Scientist: The target is an RRM domain-containing protein from Burkholderiaceae: MKVLVRGLRPGVDAATLRKALKPYAEVRAVELVREGDPNRPWAWVDIAAGALAVWKLVHRLDGRYIAGCHLRWYVPAYRGRTTAPAAA

The starting binder is a nanobody, numbered sequentially along its chain: QVQLVESGGGLVQPGGSLRLSCVDSRSISGGYVYNWYRQAPGKERELVAALLTADNTVYADSVKGRFTISRDNAKNTVYLQMRDLKPEDTAVYYCNLFDVYDFKDSPWGQGTQVTVSS

This is the structural model for those sequences.
């Protein structure tokens, strides 16, 4: 499941972010995005987990300091939800 | 303030095609994620497609191989090309823009109705 991560400093690359996330989740891929403002990069992270697990993870990690950055998390599939999705 | 307008819906037979359009009234590039959602009567709104970057897209499993999301930057328009339409695709379709820097979604528009029946 793909999630958006914002708040990366310019010096953080995909490998650094993947390594920093490894204790929290199995990460299939990281794609850094430097379009728009290259000084405010963000990333798409592909997490090898079901919808409920990703929802719990994002709510746990949002606003936390990871890889030297205060990260915000956005999941397009969960837009406007305040309740957990059904277990997979 | 961003205002998105959906169009291109209609009545179509099973197996038919439609192309939905979402016009962005501002010239917006970089730092935005464009999404299509749909909502059938009595169901929750669900993500249909997301254009994460120019080369990175996500589709709901129910539409993979049949729907394609794309953008024409010259026209400030995001498209949802729908092929091999089925009765279960009947819904109101909404486009959405997420501003990565402001961390805000656009408000929901009126949507465009797609009806698939014989």
């Amino acid at each position: 499941m793909k999630v958006l991560v914002r708040g990366l400093r310019p010096g953080v690359d995909a490998a650094t972010l993947r390594k920093a996330l490894k204790p929290y989740a199995e990460v299939r891929a990281v794609e850094l995005v430097r379009e728009g403002d290259p000084n405010r990069p963000w990333a798409w992270v592909d997490i090898a987990a079901g919808a409920l697990a990703v929802w719990k993870l994002v709510h746990r990690l949002d606003g936390r300091y990871i890889a030297g950055c205060h990260l915000r998390w956005y999941v397009p599939a969960y837009r406007g939800r305040t309740t957990a999705p059904a277990a997979a | 303030q961003v205002q998105l307008v959906e169009s291109g819906g209609g009545l179509v037979q099973p197996g038919g095609s439609l192309r939905l359009s979402c016009v962005d009234s501002r010239s917006i590039s970089g730092g935005y994620v464009y999404n299509w959602y749909r909502q059938a009567p009595g169901k929750e709104r669900e993500l249909v497609a997301a254009l994460l970057t120019a080369d990175n897209t996500v589709y709901a499993d129910s539409v993979k191989g049949r729907f394609t999301i794309s953008r024409d930057n010259a026209k400030n328009t995001v498209y949802l090309q729908m092929r091999d339409l089925k009765p279960e695709d009947t819904a109101v379709y909404y486009c959405n823009l997420f501003d990565v820097y402001d961390f805000k979604d656009s408000p929901w528009g009126q949507g465009t109705q797609v009806t698939v029946s014989s």

Where do they meet?

Colleague: On the target's strands and neighbouring loops, where L4, W42, W44 and Y74 offer nonpolar surface among charged residues such as K2, R6, E31 and R79. The binder's CDR2 lies by K2 and W44, while its CDR3 reaches from the target's E35–R40 loop across to Y74 and R79. Its framework meets the target's P76, A77, R79 and R81. All structures and effects here come from computational prediction, with nothing measured.

Scientist: Is predicted binding worse or better with T53→Y, in CDR2?

Colleague: Neither; about the same. Tyrosine keeps threonine's packing on the target's V33 and reaches E35 with a hydrogen bond. Meanwhile the binder's Y101 loses a backbone hydrogen bond to the target's R40, perhaps offsetting that. The starting design remains the running best.

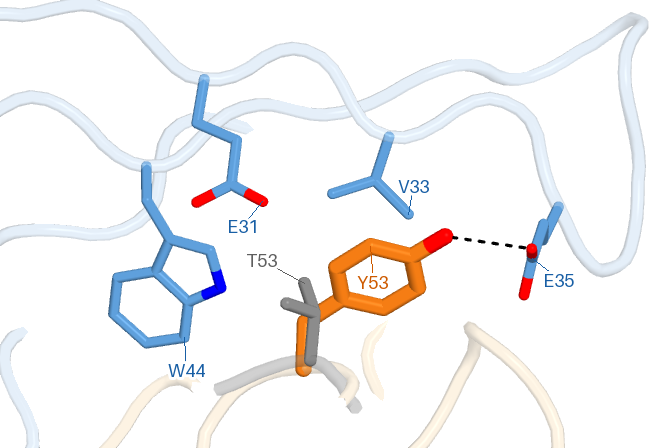
T53→Y beside the target's E31, V33, E35 and W44, with the old side chain gray, the new one orange and target residues blue. Only one of the repeated predictions is pictured each time, with dashes for its possible hydrogen bonds; a bond that most other predictions lack is treated as absent in the text.

Scientist: What does F103→V, in CDR3, do to the modelled interaction?

Colleague: Nothing notable; it holds. Phenylalanine lies against the target's R6, R72, W73 and Y74, whereas the smaller valine reaches only R6. The contacts don't explain why that loss is tolerated. F103 stays.

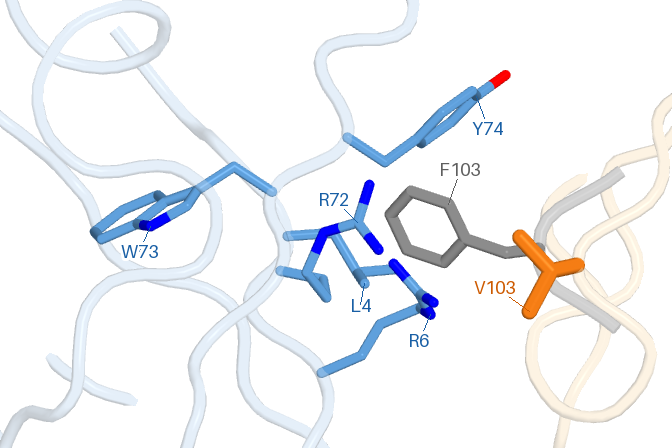
F103→V with the target's R6, R72, W73 and Y74.

Scientist: With N96→D, also in CDR3, is binding tightened or loosened?

Colleague: Tightened, by the look of the prediction. Asparagine already rests against the target's R79. Aspartate, nearly the same shape but negatively charged, keeps that fit and adds a salt bridge, the likely source of the gain. This variant becomes the running best.

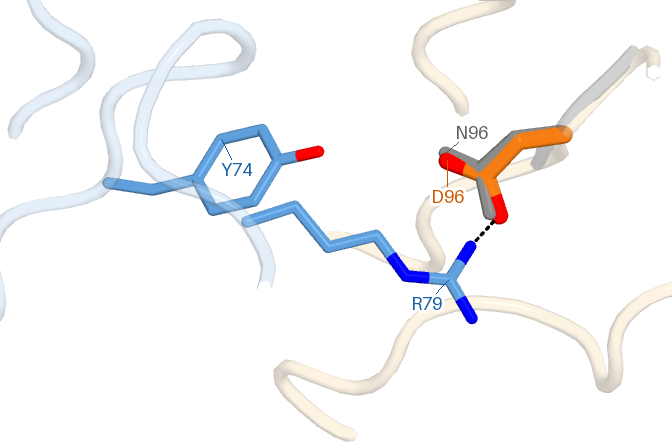
N96→D near the target's Y74 and R79.

Scientist: Could N56→T, in CDR2, weaken the interaction?

Colleague: Unlikely; it is predicted to stay similar. Asparagine hydrogen-bonds to the target's K2 and E31. Threonine keeps the E31 bond and still leans on K2, which may be enough. The running best keeps N56.

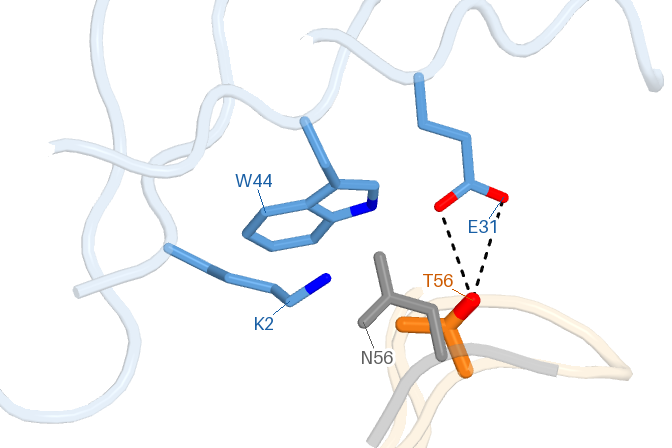
N56→T among the target's K2, E31 and W44.

Scientist: How does V58→I, further along CDR2, affect the favourability of binding?

Colleague: It is essentially unaffected in the prediction. Both side chains sit against the target's K2, and isoleucine's extra carbon finds no new partner. Valine stays.

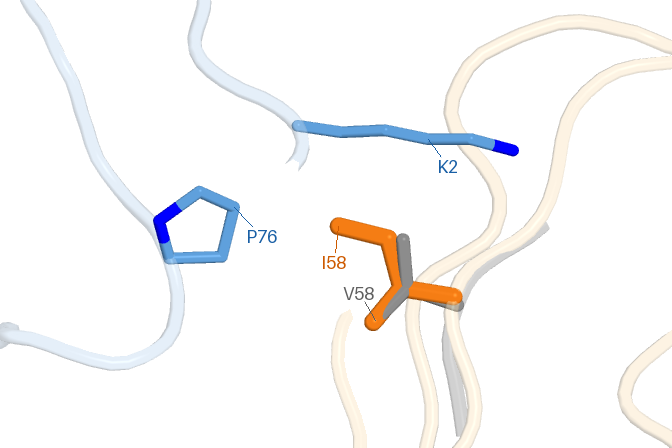
V58→I with the target's K2 and P76.

Scientist: Is the F103→I variant a weaker or stronger partner?

Colleague: Weaker, the prediction suggests. Isoleucine keeps the target's R6 but gives up R72, W73 and Y74. Several hydrogen bonds elsewhere go too, and the binder's R45 comes near the like-charged R79 of the target. Valine shed the same packing without a clear penalty, albeit before N96→D, so losing the ring can't be the whole explanation.

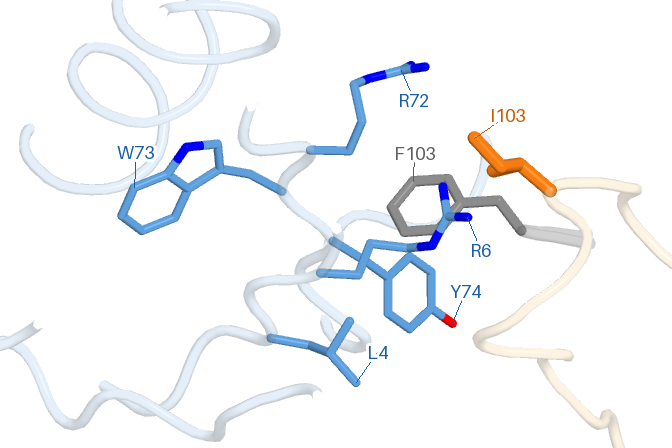
F103→I facing the target's R6, R72, W73 and Y74.

Scientist: Is binding worse or better with S29→N/T53→V/F98→S/S106→A?

Colleague: Predicted to be far worse. In CDR1, N29 grazes the target's G36, where serine had no stable contact. V53 trades a hydrogen bond to the target's E31 for packing on its V33 and W42. In CDR3, A106 keeps the backbone bond to the target's R79, and S98 still touches Y74, though with a much smaller, polar side chain. Poorer cover of that ring may matter, but no single mutation can be blamed.

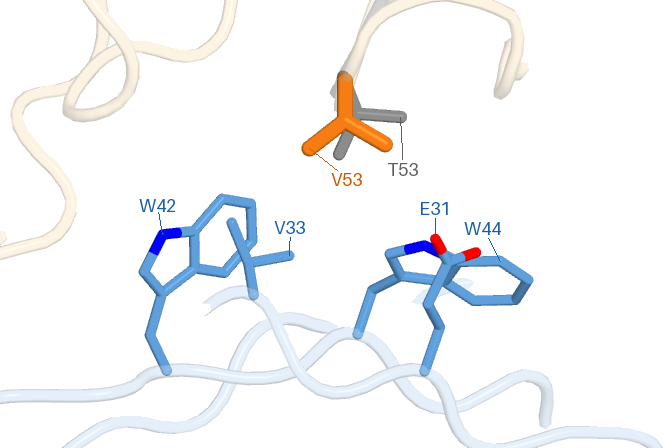
T53→V with the target's E31, V33, W42 and W44.

Scientist: What does D55→R, in CDR2, do to the interaction?

Colleague: It tightens the predicted interaction. Neither residue holds a stable contact with the target, so contacts don't explain it. Reversing the charge might suit the target's acidic E31, which neighbouring CDR2 residues touch, but that is an inference. R55 joins D96 in the running best.

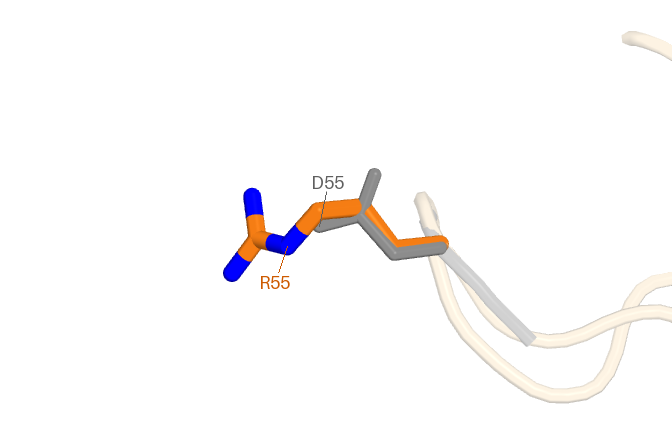
D55→R, with no target residue close enough to be drawn.

Scientist: With Y101→V, in CDR3, is binding tightened or loosened?

Colleague: Loosened, going by the prediction. Tyrosine hydrogen-bonds to the backbone of the target's E35 and D37 and packs against D37, R40 and W42. Valine is left with a backbone bond to the target's R6. It probably lacks both the reach and the hydroxyl to hold that loop, and Y101 stays.

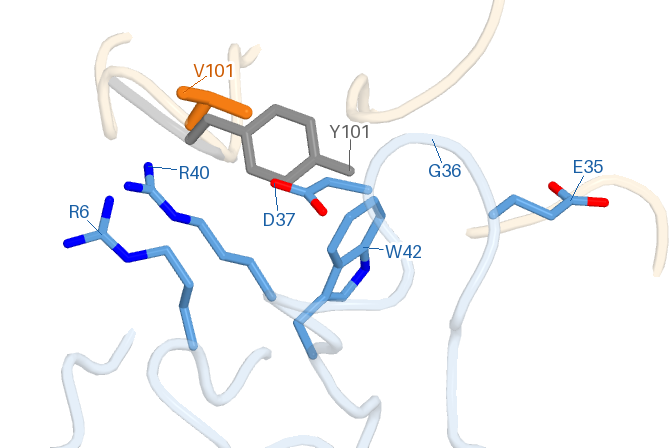
Y101→V by the target's R6, E35, D37, R40 and W42.

Scientist: Could D105→L, in CDR3, weaken the interaction?

Colleague: Unlikely; the computed binding stays similar. Aspartate hydrogen-bonds to the target's Y74 and forms a salt bridge with R79. Leucine gives up both but still packs on those residues. Nonpolar contact may compensate, and D96 is still there to balance the arginine. The running best is unchanged.

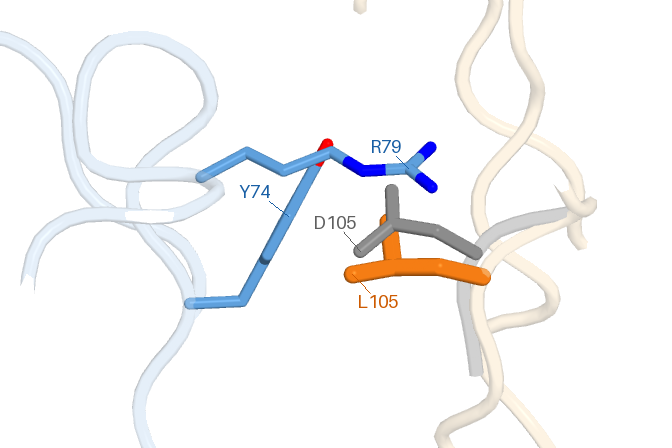
D105→L with the target's Y74 and R79.

Scientist: How does V33→W/L52→F/F98→K/Y101→E affect the favourability of binding?

Colleague: It drops sharply in the prediction. The binder's W33, in CDR1, and F52, in CDR2, both leave the target's W44 for other partners, including L4. K98 stays on the target's Y74 and adds a hydrogen bond. E101 gains a salt bridge with the target's R40, but loses tyrosine's bonds to the loop backbone and puts its negative charge near D37. That loss echoes Y101→V, though the blame can't be divided here.

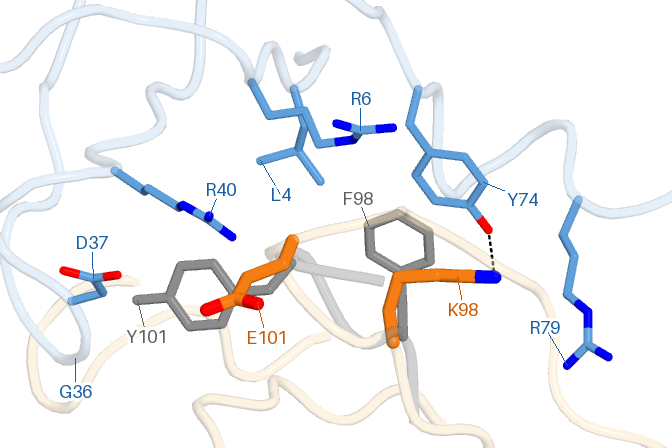
Y101→E and F98→K with the target's R6, D37, R40 and Y74.

Scientist: Is the G31→F variant, in CDR1, a weaker or stronger partner?

Colleague: Weaker, as modelled. Glycine only brushes the target's W42, while phenylalanine presses on E35 and G36. Elsewhere, the binder's L52 loses its backbone bond to the target's W44, and V100 loses touch with R6. The bulky ring may nudge the binder out of position, or the loop may need glycine's flexibility.

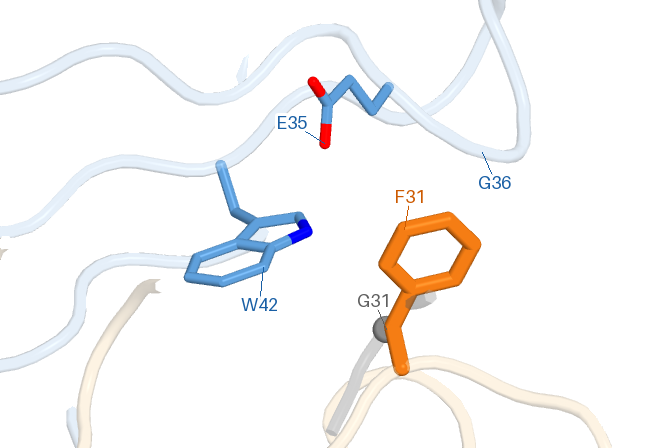
G31→F near the target's E35, G36 and W42.

Scientist: Is binding worse or better with V100→Q, in CDR3?

Colleague: Predicted to be worse. Valine nestles against the target's L4, R6 and W42. Glutamine keeps W42 and makes hydrogen bonds to R6 and R40, but loses the packing on L4 and R6, and the binder's Y101 comes off W42. A compact nonpolar side chain seems to suit this patch better.

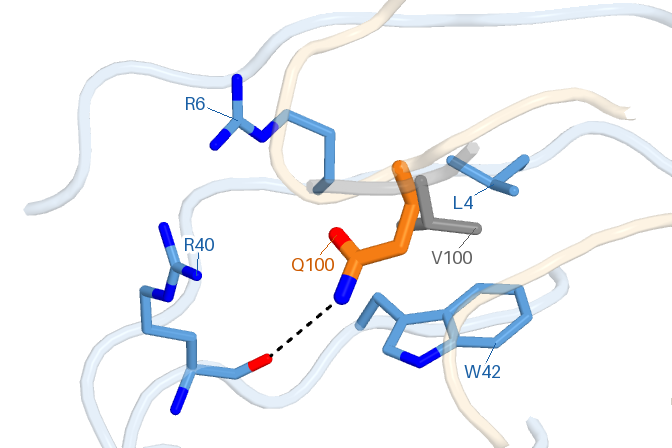
V100→Q among the target's L4, R6, R40 and W42.

Scientist: What does T57→Y, in CDR2, do to the interaction?

Colleague: Nothing notable is predicted. This position bonds to the target's K2 through its backbone, which tyrosine does as well as threonine, and the ring adds no contact. T57 stays.

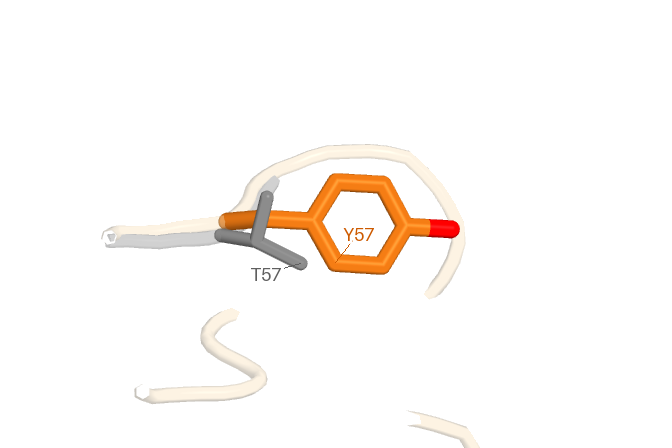
T57→Y, with no target residue close enough to be drawn.

Scientist: With G30→N/L52→I/T57→P/F103→W, is binding tightened or loosened?

Colleague: Loosened, the prediction indicates. In CDR1, N30 meets the target's E35, where glycine skimmed G36. I52 and W103 both extend their packing to the target's L4, among other residues, but I52 loses the backbone bond to W44. P57 loses the one to K2, and proline has no backbone NH to donate. Those bonds may outweigh the extra packing, though the mutations can't be separated.

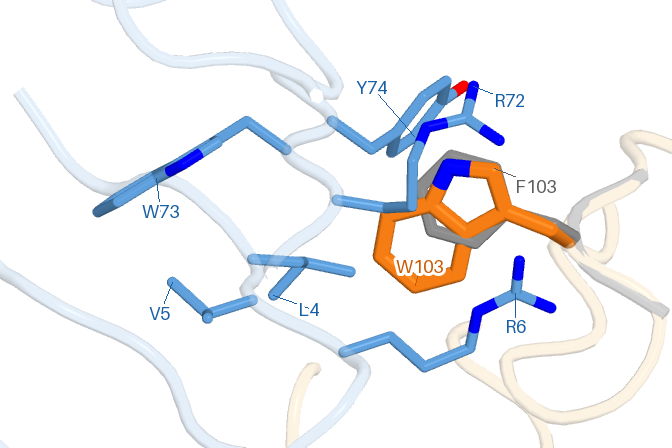
F103→W with the target's L4, V5, R6, R72, W73 and Y74.

Scientist: Could G30→Q/N56→D/F98→L/D105→L weaken the interaction?

Colleague: Unlikely; it is predicted to strengthen it. Q30, like glycine, just skims the target's G36. D56 trades hydrogen bonds to the target's K2 and E31 for a hydrogen bond and packing with W44, despite lying near E31's like charge. L98 keeps phenylalanine's contact with the target's Y74, and L105 again replaces polar bonds with packing alone on Y74 and R79. The binder's V33 and L52 also gain the target's L4.

D105→L alone changed little, so the gain presumably needs at least one of the others. All four enter the running best.

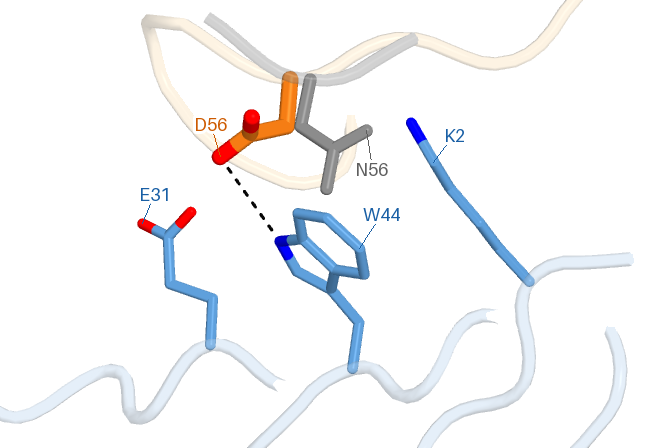
N56→D with the target's K2, E31 and W44.

Scientist: How does L52→F/V58→L/D96→E/L98→G affect the favourability of binding?

Colleague: It falls steeply in the prediction, and the binder can't be placed reliably, so the new contacts are unknown. Beforehand, L52 packs on the target's K2, L4 and W44, V58 on K2 and L98 on Y74, while D96 pairs with R79. Glycine leaves no side chain to cover Y74, and the larger replacements may fit poorly, but the cause is unresolved.

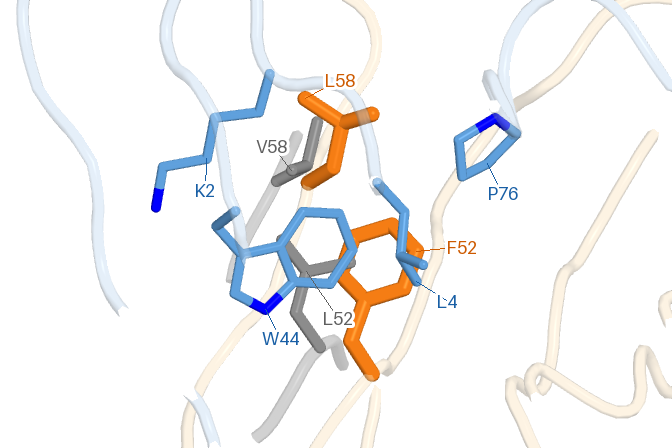
L52→F and V58→L with the target's K2, L4, W44 and P76.

Scientist: Which design comes out best overall?

Colleague: The one carrying G30→Q/D55→R/N56→D/N96→D/F98→L/D105→L, with a confidently modelled interface and far better predicted binding than the start: QVQLVESGGGLVQPGGSLRLSCVDSRSISQGYVYNWYRQAPGKERELVAALLTARDTVYADSVKGRFTISRDNAKNTVYLQMRDLKPEDTAVYYCDLLDVYDFKLSPWGQGTQVTVSS

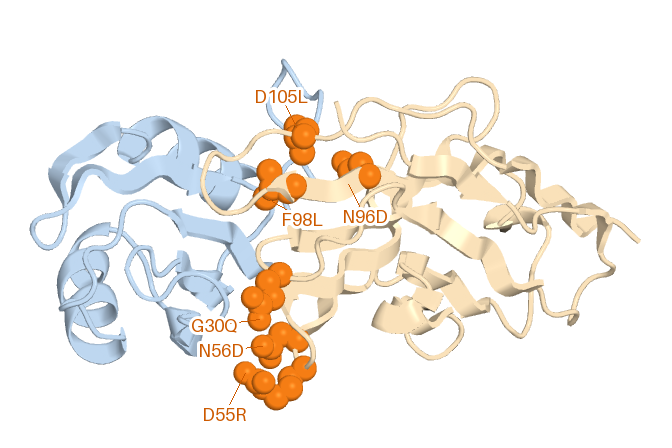
The whole final complex, with the target pale blue, the binder pale orange and side chains that differ from the start as orange spheres.

Scientist: So what does this target want from a binder?

Colleague: The predictions favor charges that complement its own: aspartate at binder position 96 for the target's R79, and arginine at 55, which in the final complex does form a salt bridge with the target's E31.

In CDR3 they favor compact, nonpolar V100 on the target's W42, and Y101 reaching the backbone of its E35 and D37. Phenylalanine at 103 spans the target's R6 and R72 to Y74, and no replacement improved on it. The best design also covers the target's Y74 with leucines at 98 and 105, and meets its W44 with L52 and D56, though their individual worth is uncertain. The binder's framework residues Y37, E44, L47 and W108 lie along the target's P76 to R81 throughout the final pose, but none was varied.

The predictions argue against a bulky ring at binder position 31, glutamine at 100, isoleucine at 103 and valine at 101. More tentatively, since these came only in groups, avoid serine, glycine or lysine at 98, phenylalanine at 52 and proline at 57. Extra contacts alone don't ensure better predicted binding, particularly when they displace existing ones.